Side-chain changes in a nanobody against a Veillonellaceae S4 domain protein

The site on this S4 domain protein from Veillonellaceae posed a mixed chemical problem. Its strands displayed hydrophobic side chains beside charged ones, so a binder had to cover the nonpolar surface without leaving polar groups buried and unpaired.

Target sequence: MYIIQITGEYIQLDQLLKKEGLIQTGGETAIFLSEHKVSLNGIKVFEKRKKIRSGDALTIDETVYRIVGVNE

Starting nanobody: EVQLVESGGGLVQPGRSLTLSCAASGFTVSTYLMGWYRQAPGKQRELVAAIEGGSTRYIDSVRGRFTISRDNAKNSIYLQMNSLRPEDTALYYCARIGGPIGTGSGTTYWGQGTQVTVSS

All structures and outcomes were computed rather than measured, with each effect judged by comparing predicted interfaces. Numbering runs sequentially along each chain, and every change was made in the binder. The parent sequence means the best design at the time.

Initially, binder Tyr37, Leu47 and Ile97 gathered around target Val68, while binder Leu47 and Arg57 met target Ile3. Target Arg66 lay against binder Leu33 and formed a salt bridge with binder Glu52.

Ala50→Ile in CDR2 with Gly106→Glu in CDR3 had a neutral predicted effect on binding and was not kept. Ile50 rested against target Ile3 and Val68, where alanine had made little contact. Glu106 only brushed target Arg53 and Ser54, and binder Ser105 lost a hydrogen bond to target Asp56, so gain and loss may have cancelled.

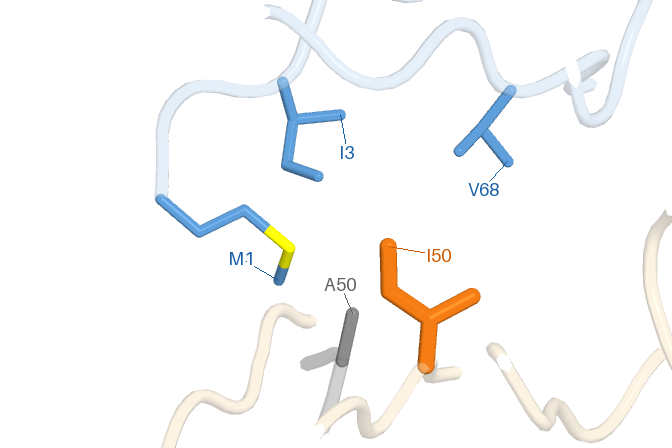
Ala50→Ile beside target Met1, Ile3 and Val68, with the old side chain gray, the new one orange and target residues blue. The close-ups each come from a single predicted structure, whose polar contacts are dashed; the discussion ignores those that don't recur across predictions.

The Thr108→Asn mutant was predicted to bind more avidly and became the parent sequence. Threonine at this CDR3 position had scarcely reached target Ser54, whereas asparagine hydrogen-bonded to it, plausibly because its amide extends farther. The binder framework also gained contacts, through Tyr37 and Trp110 with target Val70 and through Gln44 with target Thr7.

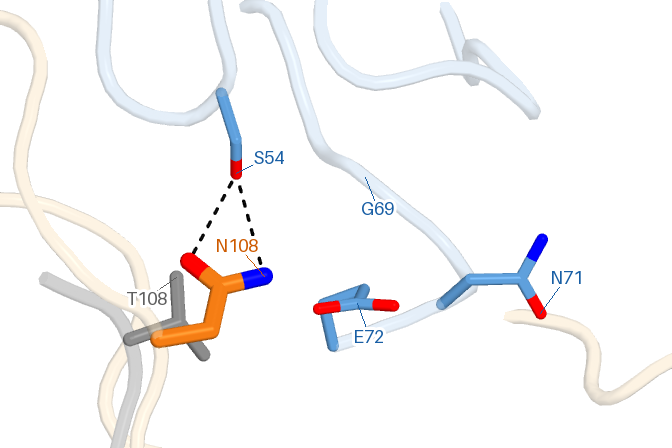
Thr108→Asn with target Ser54, Gly69, Asn71 and Glu72.

For Ser55→Arg with Arg57→Ala, both in CDR2, modelled binding was far tighter, and the pair was carried forward. Arg55 lay against target Met1 as serine had, while the new alanine largely gave up contact with target Ile3. Binder Ile101 now reached target Asn41 and Arg66. Removing a bulky, charged group from a hydrophobic patch may have helped, although this mutant could not separate the changes.

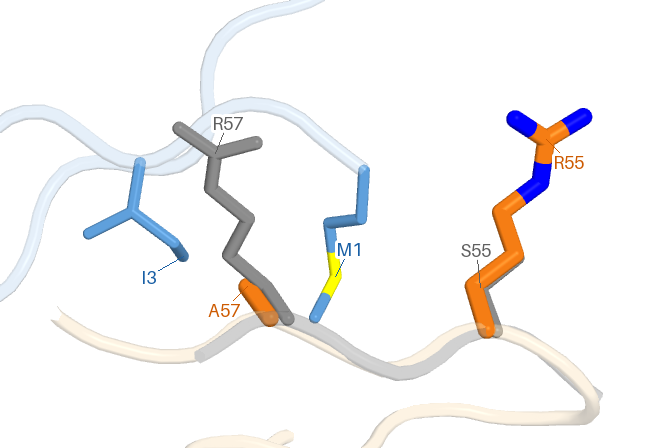
Arg57→Ala and Ser55→Arg with target Met1 and Ile3.

According to the prediction, combining Ala57→Gly, Ile97→Leu and Gly106→Val made binding far worse. No reliable bound arrangement emerged, so contacts could not explain the loss. Altered branching at CDR3 residue 97, which had rested on target Val68, was one possible cause.

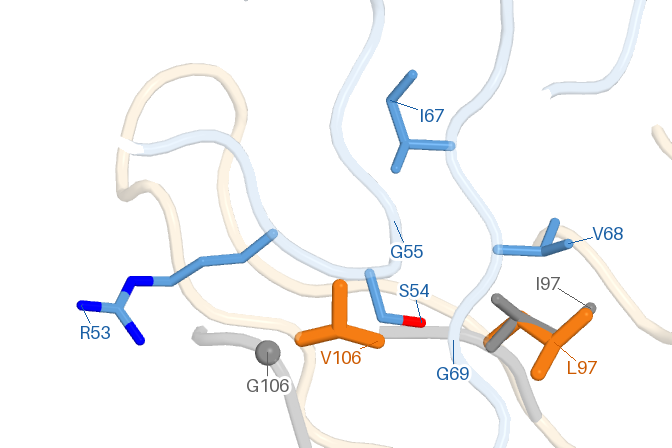
Gly106→Val and Ile97→Leu, overlaid on the earlier pose, with target Arg53, Ser54 and Val68.

Leu33→Phe in CDR1 gave a binder expected to be far looser than the parent sequence. The ring kept leucine's contacts with target Met1 and Arg66 and added target Ile3 and Val68. However, binder Ile101 left target Asn41 and Arg66, and binder Asn108 lost a hydrogen bond to the backbone of target Gly69. The extra bulk apparently unsettled CDR3.

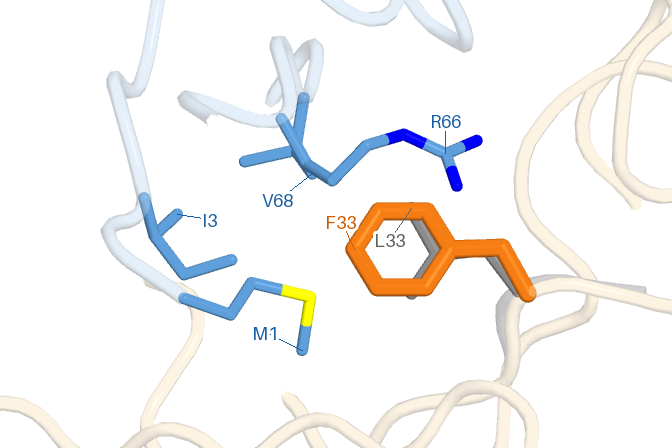
Leu33→Phe with target Met1, Ile3, Arg66 and Val68.

With Leu33→Tyr, Arg55→Tyr and Ile97→Phe applied, predicted binding was greatly reduced. The original residues had covered target Met1, Arg66 and Val68. Aromatic rings in all the CDRs may have crowded that surface, but the mutant could not be placed with confidence.

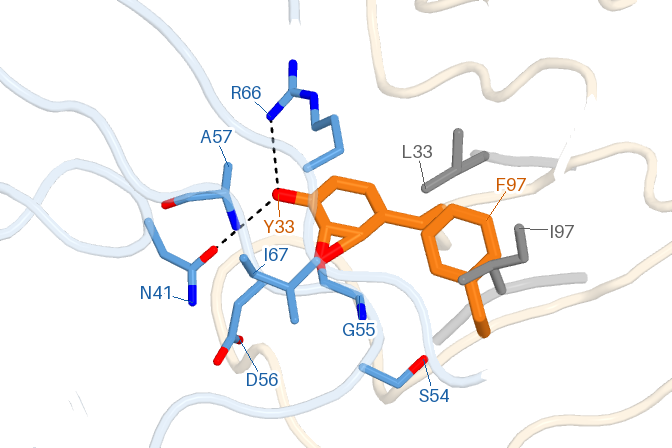
Leu33→Tyr and Ile97→Phe with target Asn41, Ser54, Asp56 and Arg66.

The computed outlook for Ile51→Val, Ile97→Ala and Asn108→Gly together was strongly negative. Ile51 in CDR2 had only grazed target Met1, whereas the other changes trimmed side chains that had met target Val68 and Ser54. Those losses were plausible causes, though no dependable complex was available to check.

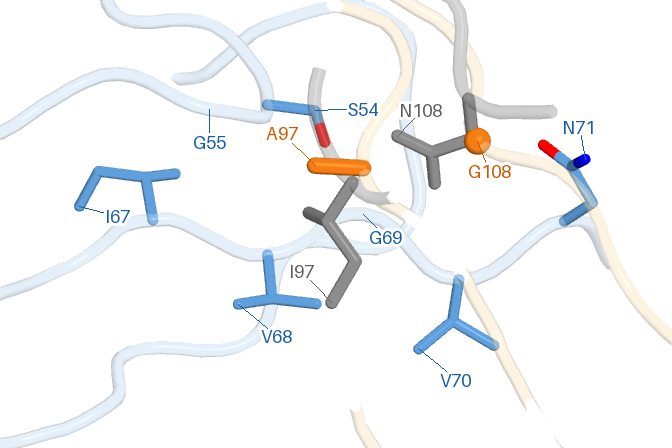
Asn108→Gly and Ile97→Ala with target Ser54, Val68 and Gly69.

The mutant carrying Ala50→Val, Thr56→Lys and Gly102→Arg was predicted to bind far less avidly. These CDR2 and CDR3 positions had made only glancing contacts, and the mutant's placement was uncertain. Added positive charge might have been unwelcome on a face bearing target Arg66.

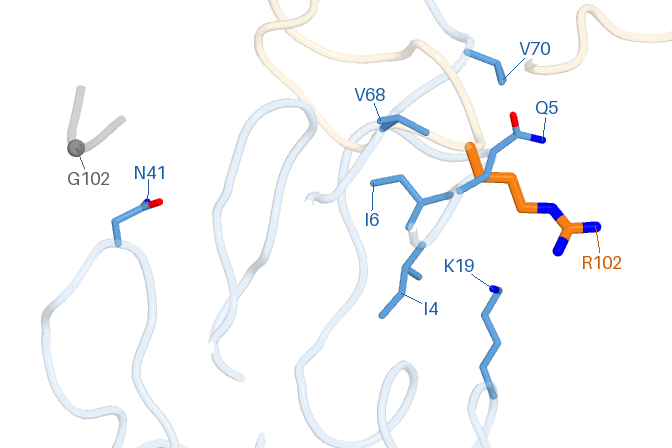
Gly102→Arg, overlaid on the earlier pose, with target residues including Lys19, Asn41 and Val68.

For Ile51→Trp with Ser105→Asp and Asn108→Asp, modelled binding was far looser, with no trustworthy pose. Aspartate cannot donate side-chain hydrogen bonds as asparagine can, and acidic CDR3 residues might have repelled target Asp56. The bulky tryptophan could equally have distorted CDR2.

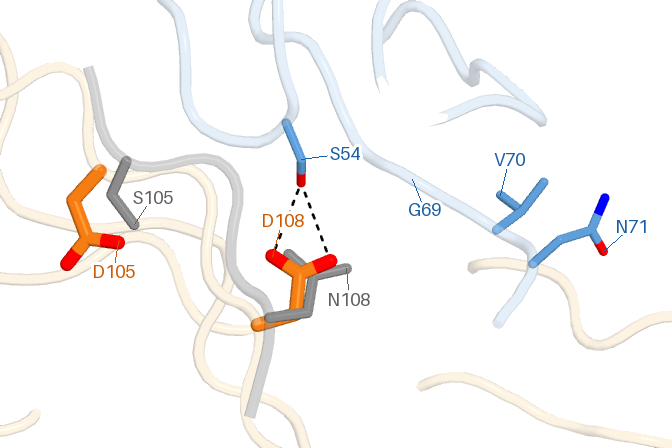
Asn108→Asp and Ser105→Asp with target Ser54, Gly69, Val70 and Asn71.

The reversion Arg55→Ser was predicted to bind about as well as the parent sequence, which stayed in place. Either side chain lay against target Met1. This indifference pointed to Arg57→Ala as the source of the earlier large gain.

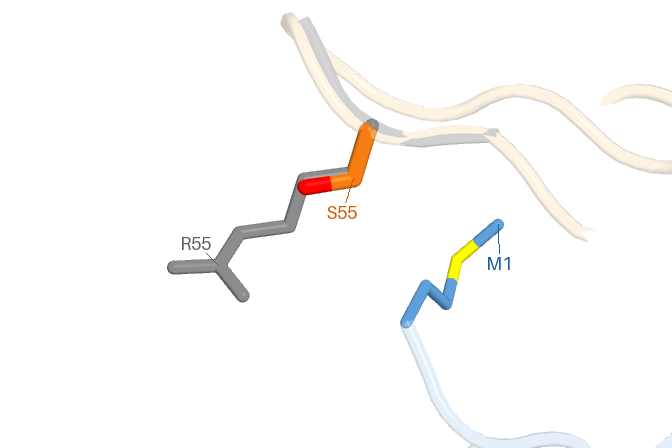
Arg55→Ser with target Met1.

Gly106→Asn left expected affinity on par with the parent sequence and was not adopted. Glycine had hardly engaged the target's polar loop, whereas asparagine leaned on target Arg53 and hydrogen-bonded to target Asp56 and the Ser54 backbone. The cost of stripping water from these groups may have offset the new bonds.

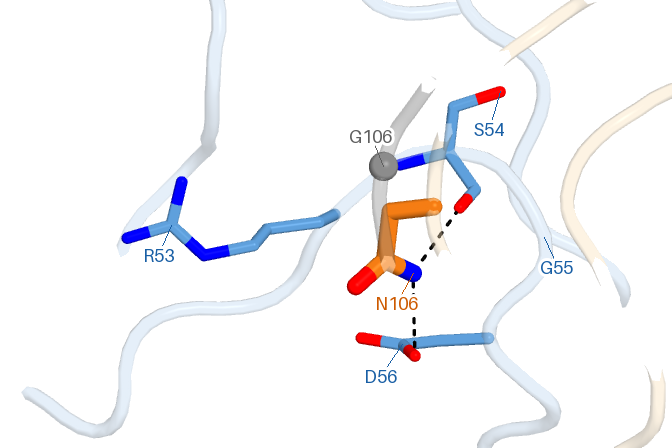
Gly106→Asn with target Arg53, Ser54, Gly55 and Asp56.

With Ala57→Lys and Asn108→Thr applied, computed binding fell sharply. Lysine put a long, charged side chain back on target Ile3, and threonine lacked the hydrogen bonds to target Ser54 and Gly69. The binder shifted, and its Ile101 lost target Asn41 and Arg66. Both changes opposed earlier gains, so both probably contributed.

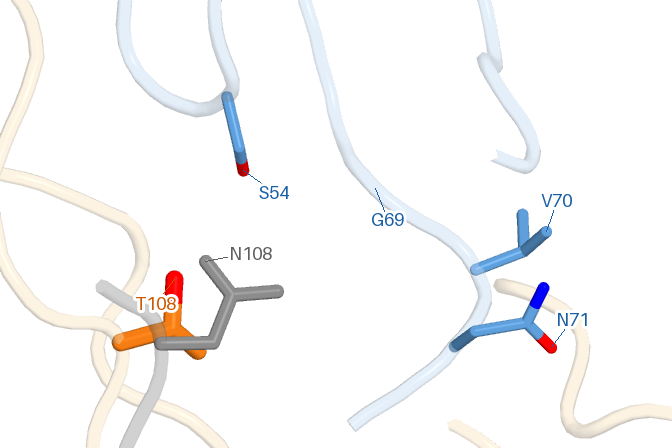
Asn108→Thr with target Ser54, Gly69, Val70 and Asn71.

The predicted binding outlook for Gly102→Ala was negative. Glycine had skimmed target Asn41, while alanine made no lasting contact, and neighbouring binder Ile101 parted from target Arg66. This stretch of CDR3 may need glycine's backbone freedom.

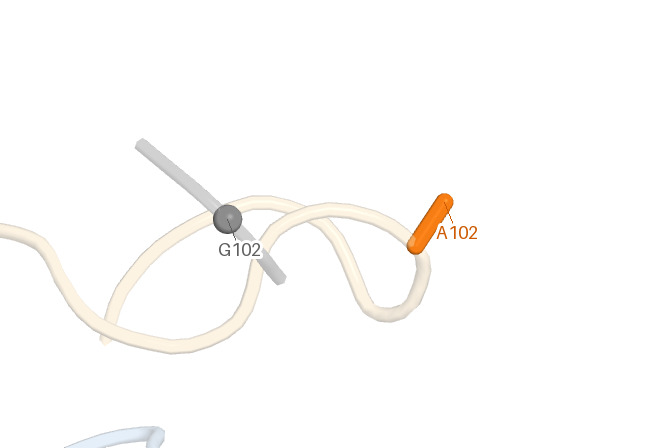
Gly102→Ala, with the old binder overlaid on the new pose and no target residue near enough to draw.

The Leu33→Ile, Ala57→Gly and Gly102→Glu mutant was expected to bind far less avidly. Ile33 kept target Arg66 but exchanged target Met1 for Gly55. Binder Gly57 remained marginal, Glu102 found no steady partner, and Ile101 again disengaged. Losing Gly102 may again have mattered, though its share was not isolated.

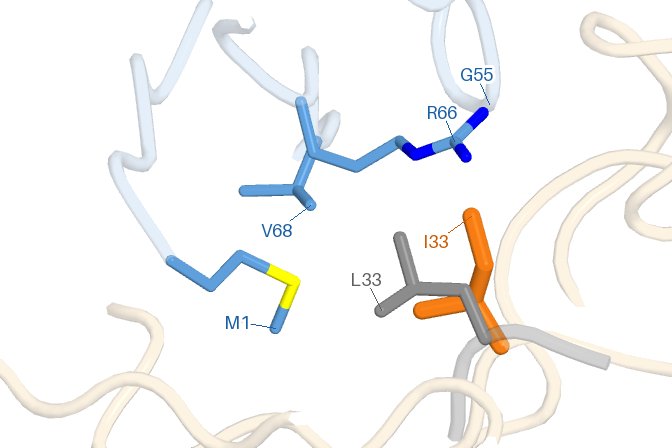
Leu33→Ile with target Met1, Gly55, Arg66 and Val68.

For Ile101→Tyr in CDR3, modelled binding was looser. Isoleucine had nestled against target Asn41 and Arg66, but tyrosine only grazed the latter. A compact aliphatic group seemed to fit better, and contacts gained by binder Ser105 with target Arg53 and Asp56 did not compensate.

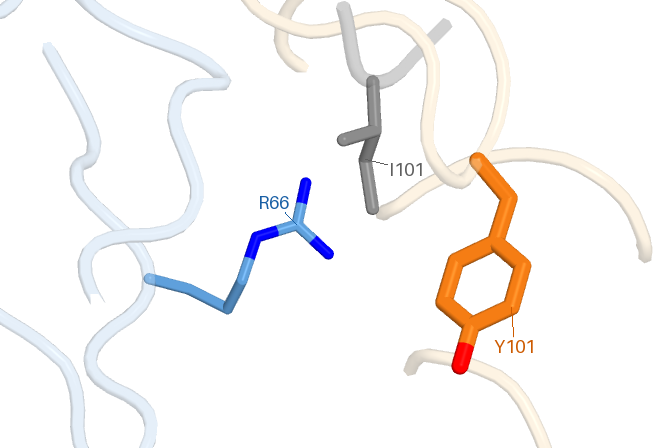
Ile101→Tyr with target Arg66, the old binder overlaid on the new pose.

According to the prediction, the mutant combining Ser30→Gly, Arg55→Ser and Gly106→Asn bound better, and it became the parent sequence. CDR1 residue 30 had no steady contact before or after, and Ser55 stayed on target Met1. Asn106 engaged target Arg53, Ser54 and Asp56, and its backbone hydrogen-bonded to target Asn71. Binder Leu47, Ile101 and Asn108 gained contacts with target Gln5, Ala57 and Asn71, respectively. Because the changes at 55 and 106 had each been neutral alone, the gain presumably arose from the combination or indirectly from Gly30.

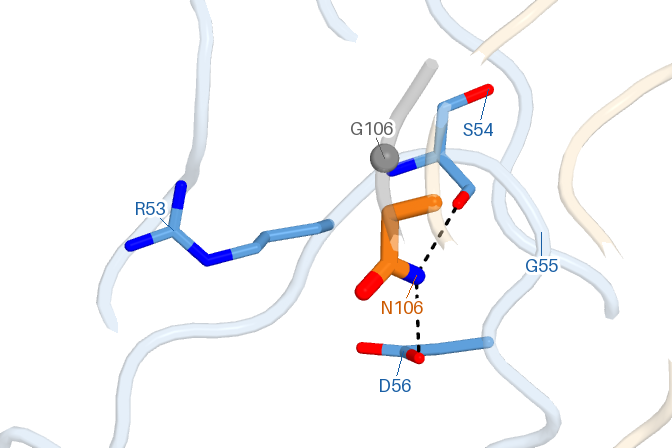
Gly106→Asn with target Arg53, Ser54, Gly55 and Asp56.

Leu33→Phe with Thr56→Trp yielded a binder predicted to be looser than this parent sequence. Phenylalanine again added contacts with target Ile3 and Val68, while Trp56, like threonine, only brushed target Met1. The contacts did not explain the decline, though it agreed with the earlier phenylalanine result.

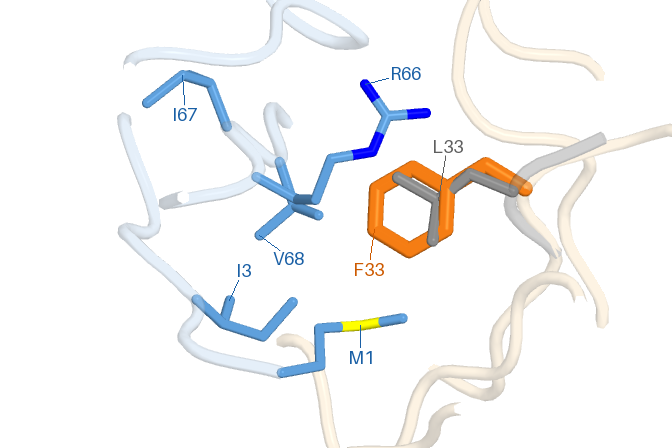
Leu33→Phe with target Met1, Ile3, Arg66 and Val68.

With Val29→Ile, Leu33→Phe and Thr56→Trp applied, expected binding was greatly reduced. Phe33 reached target Ile3, Arg66 and Val68 but not Met1, and binder Asn108 and Trp110 lost contacts with target Asn71. Neither Ile29 nor Trp56 steadily touched the target. Comparison with the preceding mutant suggested an indirect penalty from Ile29, perhaps through reshaping CDR1.

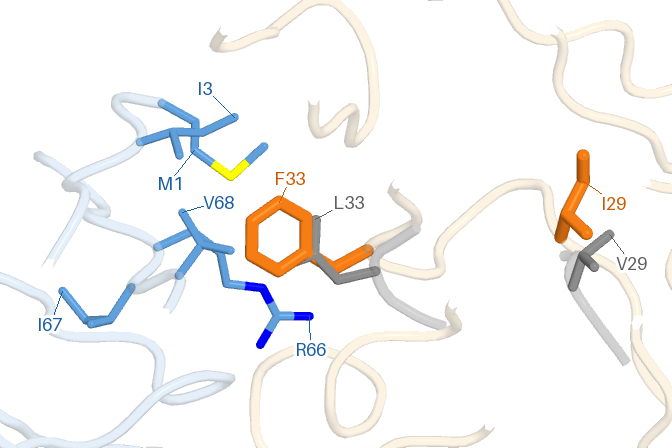
Leu33→Phe and Val29→Ile with target Met1, Ile3, Arg66 and Val68.

Ala57→Val with Thr107→Ala had a strongly negative computed outlook. Valine pressed against target Met1 and Ile3, while the CDR3 alanine forfeited threonine's contact with target Glu72. Binder Asn106 also lost its hold on target Arg53 and Ser54. Either added bulk in CDR2 or lost support in CDR3 could have been responsible.

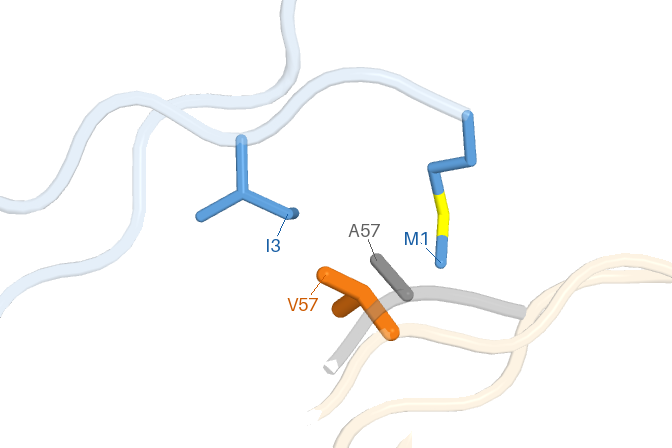
Ala57→Val with target Met1 and Ile3.

The best design overall carried Ser30→Gly, Arg57→Ala, Gly106→Asn and Thr108→Asn. It was predicted to bind far better than the starting nanobody, through a confidently modelled interface.

Final sequence: EVQLVESGGGLVQPGRSLTLSCAASGFTVGTYLMGWYRQAPGKQRELVAAIEGGSTAYIDSVRGRFTISRDNAKNSIYLQMNSLRPEDTALYYCARIGGPIGTGSNTNYWGQGTQVTVSS

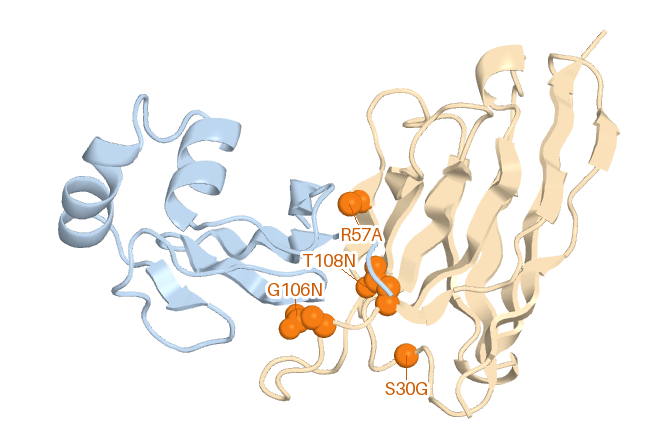
The final complex, with the target pale blue, the binder pale orange and side chains that differ from the start as orange spheres.

For this target, the predictions favored aliphatic side chains over the strands: binder Leu33 on target Met1 and Arg66, binder Leu47 and Ile97 around target Val68, and binder Ile101 against target Asn41 and Arg66. Binder Glu52 supplied a countercharge to that arginine, and framework Tyr37 and Trp110 covered target Val70. Near target Ser54, they favored a hydrogen-bonding asparagine at binder position 108, with another at 106 appearing in a gain only alongside other changes. Alanine was preferred at binder position 57 and glycine at 102, while 55 accepted serine or arginine. The predictions argued against aromatic rings at binder positions 33 and 101, long cationic side chains at 57, and extra local contact gained at the expense of CDR3's fit.